Scientist: The target is a group-specific protein from Bacillales, with this sequence: MIAQMKKVEFDALGDIALVHACFKPLILDYKRRMAQENSSIVKELFYKDLNIGQKALFVFHVYYDHAIESKEEFYWWSAYYMAQPKIWSAIKIGLQYFGDEPMYQLLEETEIILQRYHCPNTLEKFAVTREDLGSNRELAVAMDSLYLKFTNIAPLTVIGISNFIRGNHEIFVKIEH

The starting minibinder has this sequence: MDEEEELEYGLDPIDLYFAIKGAKDEKTAKKYIRYLKKNFSKEQIKEFIKKGPGLKYIKYVKE

Where does it sit?

Colleague: Every structure and outcome here is computed, with no experiment to confirm it. The binder lies across a mostly helical site. The target's Trp76, Trp77, Tyr80, Leu123 and Phe126 form a largely aromatic surface, which meets binder Leu11, Phe18 and Ala19. The site also has charged residues: target Lys43 pairs with binder Asp12 and Asp15, target Glu69 with binder Tyr9 and Lys31, and target Glu73 with binder Tyr32, while target Arg130 bonds to the backbone of the binder's first helix.

Scientist: The start is our incumbent, the design each round builds on and is compared with. True or false: K31L with F40M makes it a weaker binder.

Colleague: True, it is predicted to be far weaker. Binder Lys31, in the second helix, forms a salt bridge with target Glu69, and the binder's loop residue Phe40 rests on target Met34. The variant cannot be placed reliably, so its contacts are unknown. Leucine cannot keep the charge pair, a plausible cost, though either edit could be responsible.

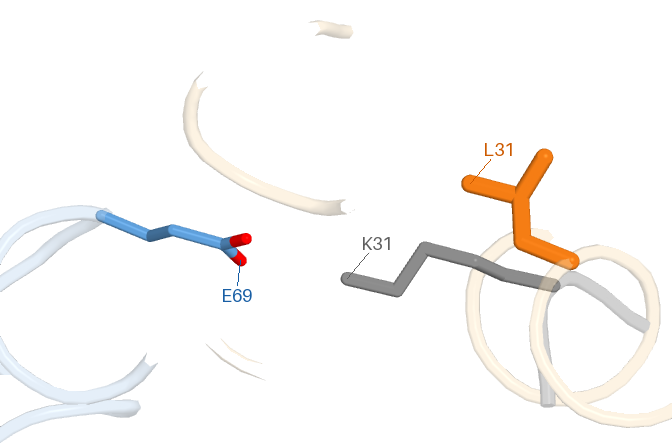
K31L near target Glu69, overlaid on the incumbent's pose, with the old side chain gray, the new one orange and the target blue. Here and below, any dashes link polar atoms that lie close in one sampled model; the description keeps to bonds found in a majority of the models.

Scientist: Is binding lower or higher after E6A with G22D?

Colleague: Much lower, in the prediction. Binder Glu6, in the opening loop, and Gly22, in the first helix, use their backbones to hydrogen bond to target Lys31 and Arg130 respectively. No dependable arrangement emerges for the variant. Glycine permits a close approach, which aspartate may obstruct.

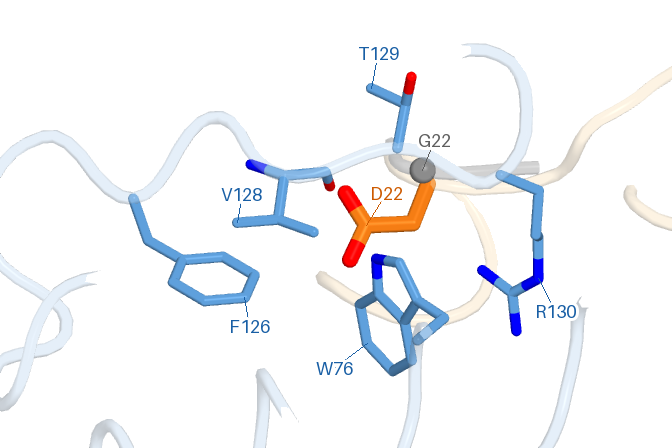
G22D overlaid on the incumbent's pose, with target Trp76, Phe126 and Arg130.

Scientist: Predict the effect of L7K on complex formation.

Colleague: It is predicted to be strongly favoured, and this variant becomes the incumbent. Binder Leu7, in the opening loop, lies against target Lys24 and Leu28, whereas lysine puts a positive charge near that same Lys24. Binder Asp12 gains packing against target Lys43, while binder Asp15 loses its salt bridge to it. Like charges normally repel, so these contacts don't explain the gain.

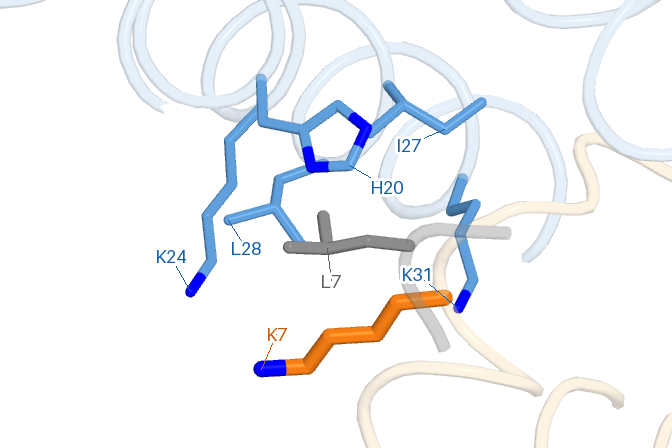
L7K with target Lys24, Ile27, Leu28 and Lys31.

Scientist: Consider D12S with G22N, keeping Lys7. Does that raise, lower or preserve binding?

Colleague: It sharply lowers predicted binding. Binder Asp12, just before the first helix, packs against target Lys43 and forms a salt bridge with it, which neutral serine cannot do. Asparagine adds bulk where binder Gly22 approaches target Arg130. Either could matter, but the variant's position is too uncertain to tell.

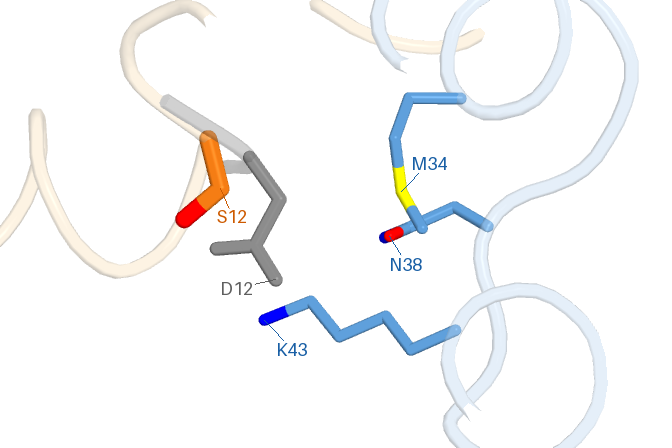
D12S overlaid on the incumbent's pose, with target Met34, Asn38 and Lys43.

Scientist: Evaluate K7Y with Y9R against the incumbent.

Colleague: It probably underperforms by a wide margin. Binder position 7 trades its proximity to target Lys24 for a backbone hydrogen bond with target Lys31. In the same loop, binder Tyr9 lies on target His66 and hydrogen bonds to Glu69; arginine keeps the packing, adds hydrogen bonds to His66 and forms a salt bridge with Glu69. Binder Asp12 loses its packing on target Lys43. The new bonds look attractive, so the contacts explain this result poorly.

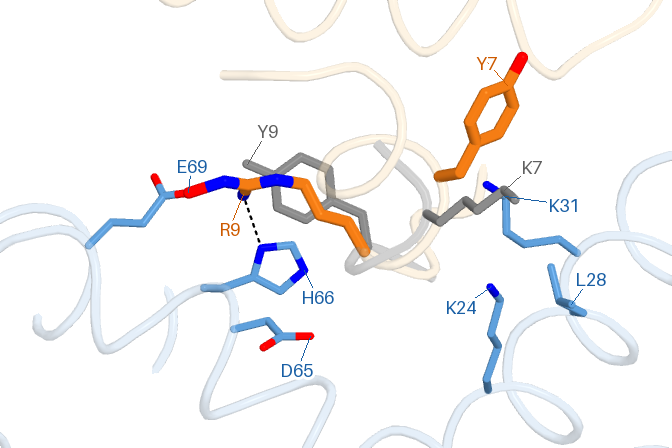
Y9R and K7Y with target Lys24, Lys31, His66 and Glu69.

Scientist: True or false: D12L with F18N makes a stronger binder.

Colleague: False, it is predicted to be much weaker. Binder Leu12 touches target Met34 and gives up the Lys43 salt bridge. Binder Phe18, in the first helix, spans target Trp76, Tyr80, Leu123 and Phe126, but the smaller, polar asparagine reaches only the first two. Binder Phe40 also leaves target Met34. New contacts elsewhere, including a salt bridge from binder Lys31 to target Glu73, apparently fail to compensate.

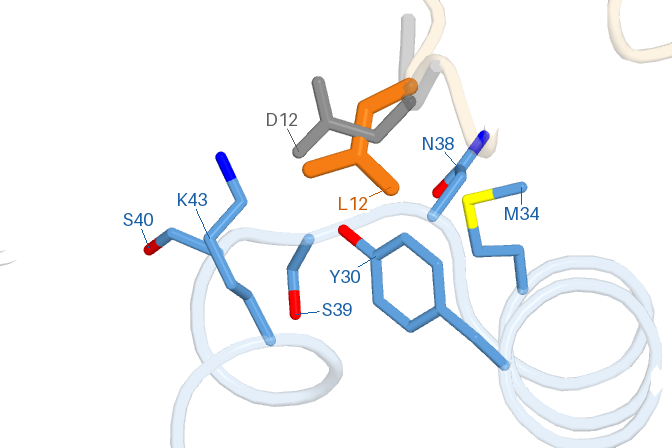
D12L with target Tyr30, Met34, Asn38 and Lys43.

Scientist: Is binding lower or higher after K7W with F18Y?

Colleague: Far lower, as modelled. Binder Trp7 only grazes target Lys31, where lysine sat near target Lys24. Binder Tyr18 keeps the phenylalanine's partners and adds a hydrogen bond to the backbone of target Leu123, while binder Asp12 loses its packing on target Lys43. Nothing here clearly accounts for so large a drop.

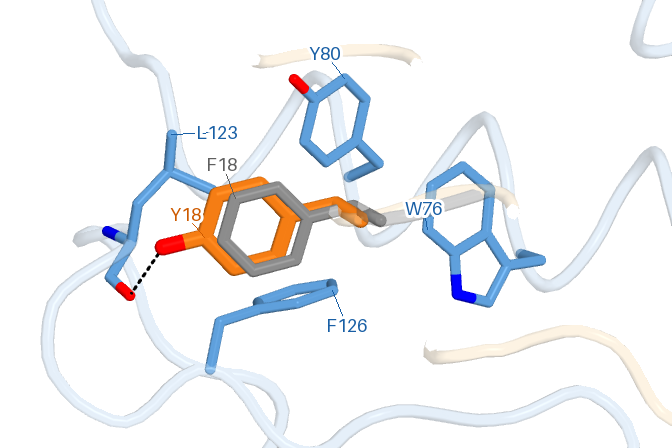
F18Y with target Trp76, Tyr80, Leu123 and Phe126.

Scientist: What do you predict for complex formation after Y35Q?

Colleague: It is predicted to be strongly disfavoured. Binder Tyr35, in the second helix, only brushes target Lys31 in the incumbent, yet with glutamine the binder finds no convincing placement. That slight contact hardly explains it. The ring may instead support the binder's own structure.

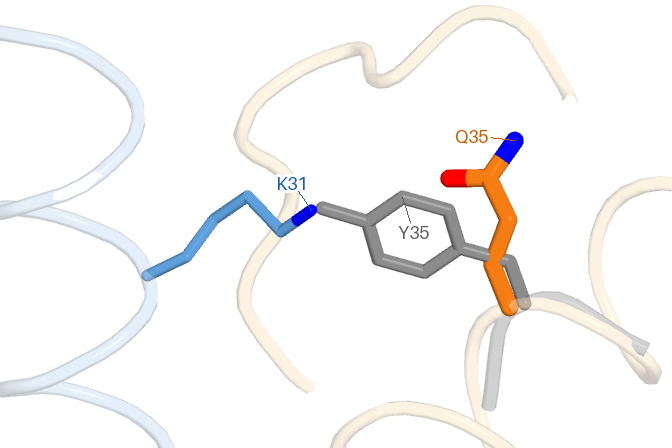
Y35Q with target Lys31.

Scientist: Consider F18W with A23Y. Is binding raised, lowered or preserved?

Colleague: Predicted binding is greatly lowered. Binder Phe18 already fits against the target's aromatic surface, and binder Ala23, in the loop after the first helix, lightly touches target Arg130. Both replacements are larger, so crowding is possible, but the new contacts cannot be read with confidence.

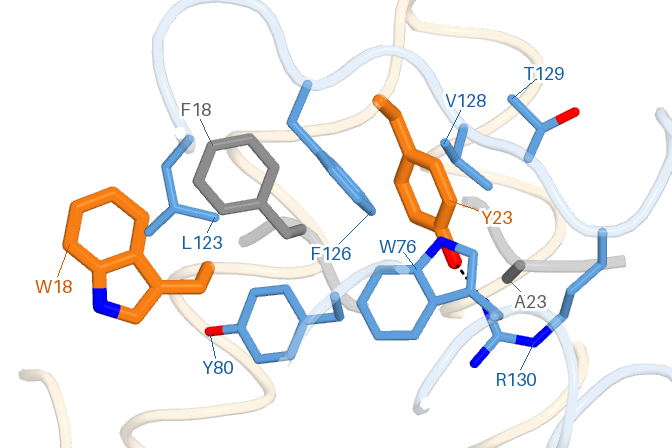
F18W and A23Y with target Trp76, Tyr80, Phe126 and Arg130.

Scientist: How does D12K with K21L compare with the incumbent?

Colleague: It probably falls far short. Binder Lys21, in the first helix, has only glancing contact with target Phe126, while binder Asp12 pairs with target Lys43. The variant has no trustworthy pose. Reversing the charge at position 12 could turn attraction into repulsion, although that edit isn't tested alone.

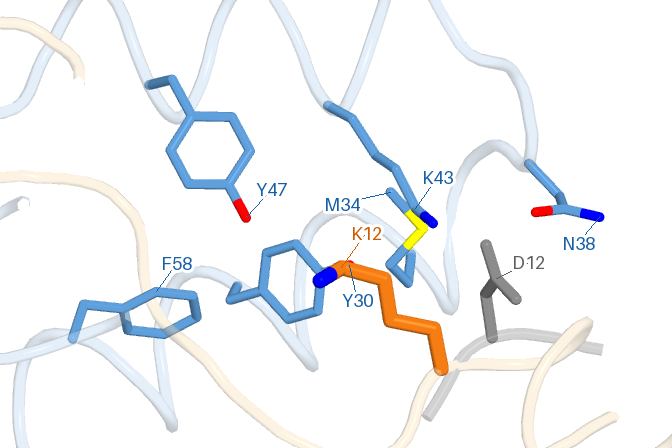
D12K overlaid on the incumbent's pose, with target Tyr30, Met34 and Lys43.

Scientist: True or false: D15P with G22D weakens binding.

Colleague: True, the computed binding is far weaker. Binder Asp15, in the first helix, packs against target Tyr80 and hydrogen bonds to it through both side chain and backbone. Proline lacks the carboxylate and can distort a helix, while aspartate at binder position 22 may again hinder the approach to target Arg130. Where this variant sits is unresolved.

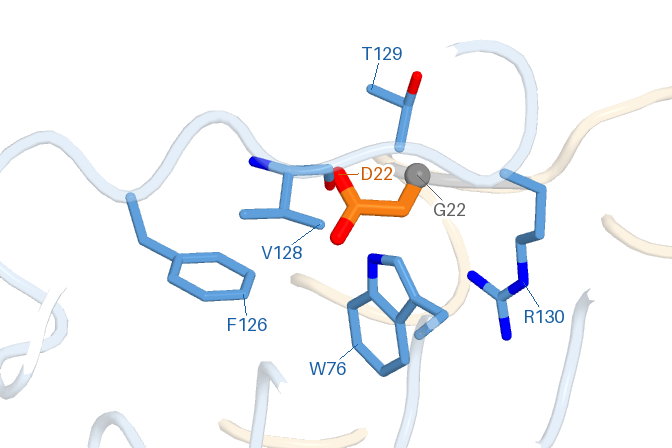
G22D overlaid on the incumbent's pose, with target Trp76, Val128, Thr129 and Arg130.

Scientist: Does Y9H with A19M leave binding lower or higher?

Colleague: Much lower, by prediction. Histidine is shorter than binder Tyr9 and may not reach target Glu69. Binder Ala19, in the first helix, just touches target Trp76, Trp77 and Arg130, where methionine may lack room. Both ideas are inferences, since the variant has no reliable placement.

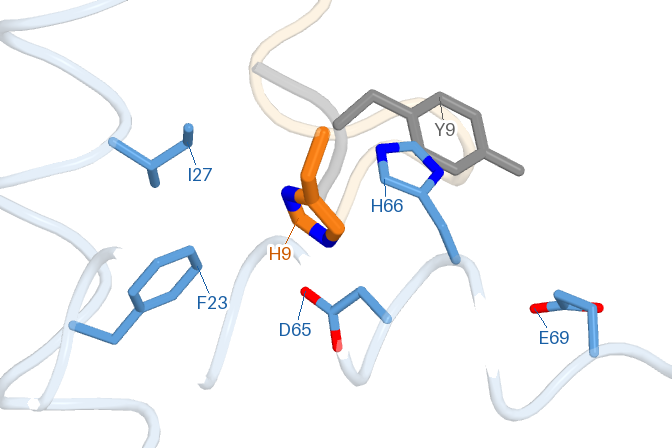
Y9H with target Asp65, His66 and Glu69.

Scientist: Predict how G10I with F18M affects complex formation.

Colleague: It is expected to be heavily disfavoured. Binder Gly10, in the opening loop, skims target Ile27 and Tyr30, and branched isoleucine could restrict that loop's shape. Methionine keeps binder position 18 hydrophobic but loses the flat ring that lies against the target's aromatics. The modelled complex is too uncertain to show new contacts.

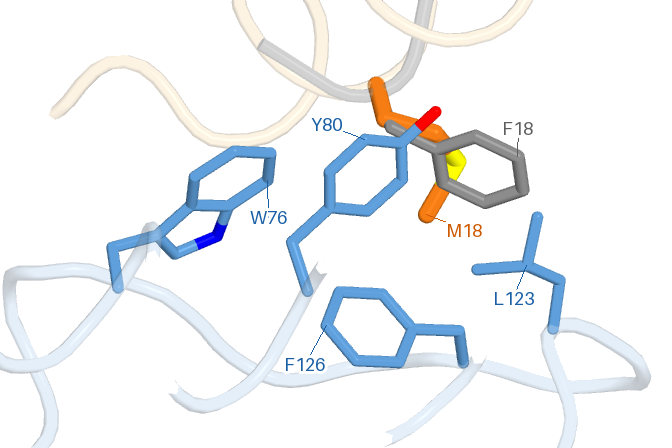
F18M overlaid on the incumbent's pose, with target Trp76, Tyr80, Leu123 and Phe126.

Scientist: Consider G10Y with N39W. Does it raise, lower or preserve binding?

Colleague: It lowers modelled binding steeply. Binder Asn39, in the second helix, sits at the edge of target Lys31 and Ala35, much as binder Gly10 does at target Ile27 and Tyr30. With large rings at both positions, no clear docking emerges. A light contact may not mean there is space to fill.

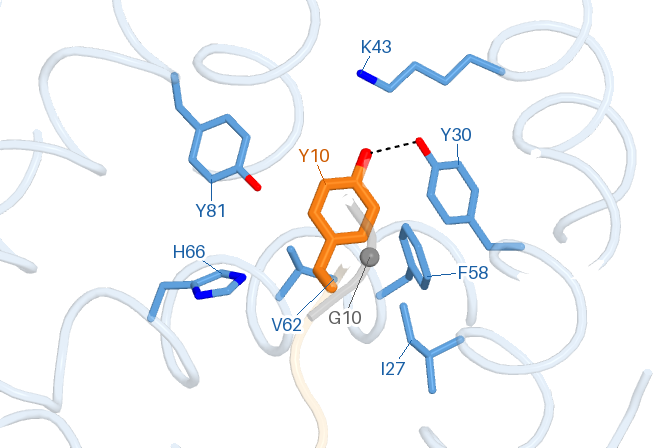
G10Y with target Ile27, Tyr30, Val62 and His66.

Scientist: Evaluate E8W with D15Q against the incumbent.

Colleague: It probably does far worse. Binder Glu8, in the opening loop, lies against target Asp65, and binder Asp15 bonds to target Tyr80. Both edits remove negative charge, and glutamine's extra length may spoil the Tyr80 bond, but the variant's contacts remain undetermined.

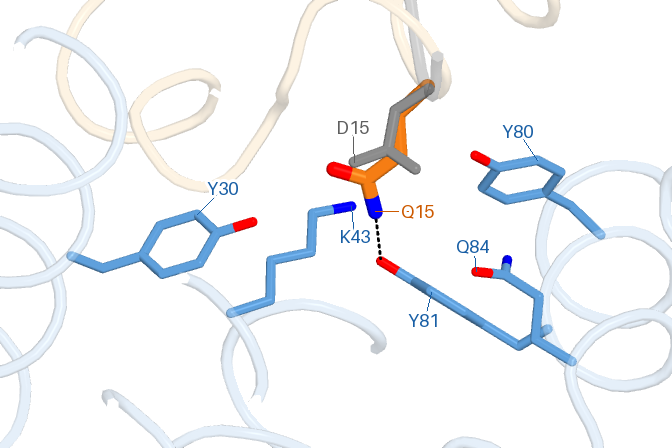
D15Q with target Tyr30, Lys43 and Tyr80.

Scientist: True or false: A19F makes a stronger binder.

Colleague: False, it is predicted to be far weaker. Binder Ala19 lightly contacts target Trp76, Trp77 and Arg130, and phenylalanine leaves the binder without a credible pose. A ring might seem to suit the tryptophans, but this single edit suggests the space is too tight, which also fits the round containing A19M.

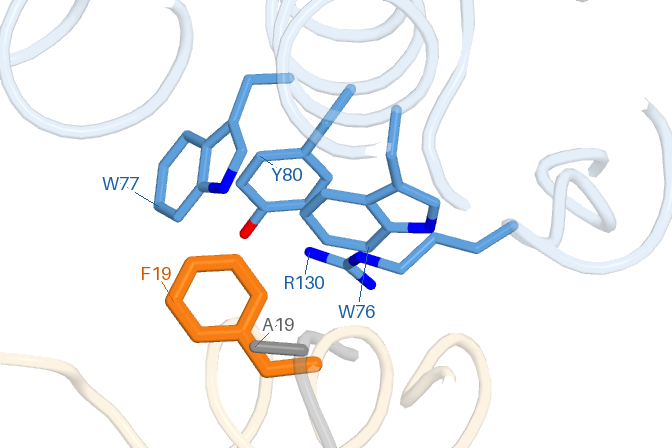
A19F with target Trp76, Trp77, Tyr80 and Arg130.

Scientist: Is binding lower or higher after Y9F?

Colleague: Predicted binding is much lower. Binder Phe9 still lies on target His66 and also meets Asp65, but without the hydroxyl it loses the hydrogen bond to target Glu69. Binder Tyr32 gains a bond to target Trp77, apparently too little to compensate. Since arginine also reaches Glu69 in a losing pair of edits, the position may need ring and hydroxyl together.

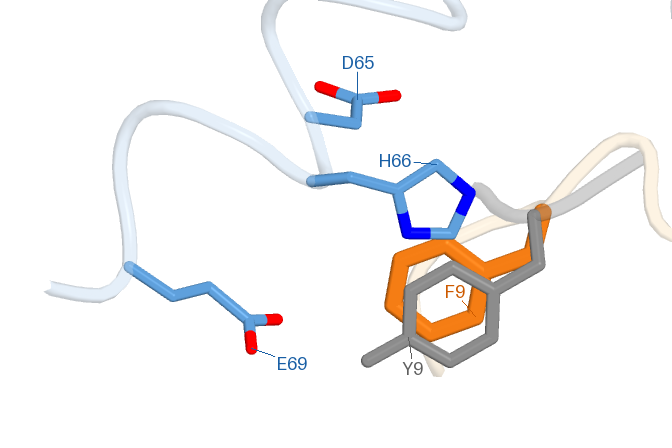
Y9F with target Asp65, His66 and Glu69.

Scientist: Predict the outcome of N39W with Q44N for complex formation.

Colleague: It is predicted to be strongly disfavoured. Binder Gln44, in the third helix, hydrogen bonds to the backbone of target Met34, and asparagine may be too short to do so. Tryptophan at binder position 39 could crowd target Lys31 and Ala35. The variant has no well-defined position, and the two effects can't be separated.

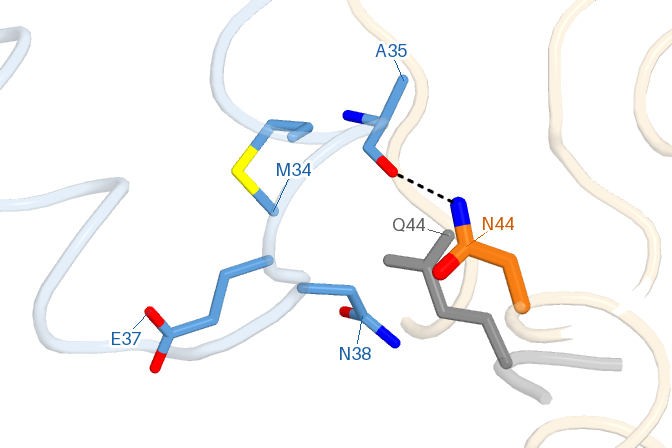
Q44N with target Met34, Ala35, Glu37 and Asn38.

Scientist: Consider E5D with T28Q. Does it raise, lower or preserve binding?

Colleague: It raises predicted binding greatly, making this the incumbent. Neither glutamate nor aspartate at binder position 5, in the opening loop, keeps a steady contact with the target. Nor does binder Thr28, in the second helix, but glutamine there hydrogen bonds to target Glu73 and lies against Arg130. Its longer polar side chain plausibly spans the gap, though a contribution from E5D can't be excluded.

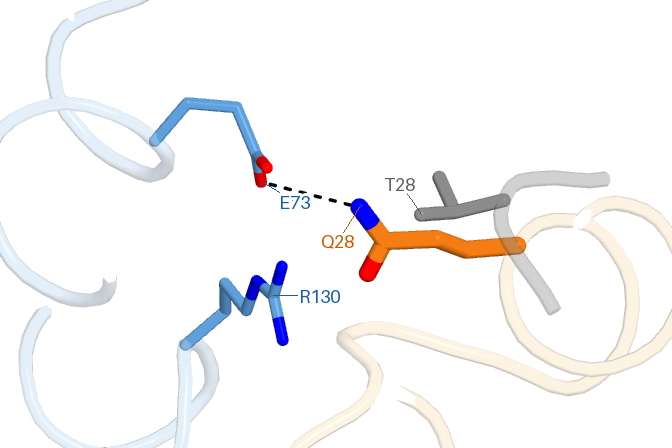
T28Q with target Glu73 and Arg130.

Scientist: Which design is best overall?

Colleague: The one carrying E5D, L7K and T28Q, with this sequence: MDEEDEKEYGLDPIDLYFAIKGAKDEKQAKKYIRYLKKNFSKEQIKEFIKKGPGLKYIKYVKE

It is predicted to bind far better than the start, with a confidently modelled interface. Here binder Lys7 forms a salt bridge with target Glu69 and bonds to the backbone of target Asp65, a possible reason lysine suits that position. Binder Glu8 pairs with target Lys31.

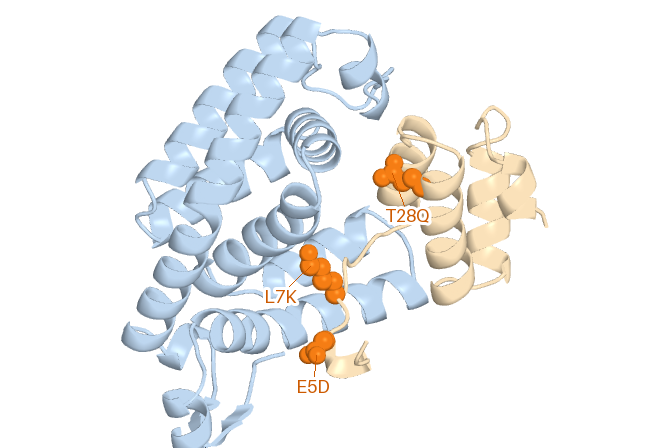
The whole final complex, with the target pale blue, the binder pale orange and the side chains from E5D, L7K and T28Q as orange spheres.

Scientist: So what does this target want from a binder?

Colleague: The predictions favor hydrophobic packing supported by polar groups of suitable reach. Binder Phe18 and Leu11 cover the target's aromatic surface, alongside a small Ala19. Binder Tyr9 and Lys7 engage target Glu69, while acidic binder Asp12 and Asp15 meet target Lys43 and Tyr80 respectively. Binder Gln28 and Tyr32 hydrogen bond to target Glu73, and the backbone of binder Gly22 holds target Arg130.

Single edits argue against removing the hydroxyl of binder Tyr9, putting a ring at position 19, or exchanging Tyr35 for glutamine. Less directly, paired edits argue against replacing binder Phe18, giving up the acids at 12 and 15, or adding bulk at Gly10, Gly22 and Asn39.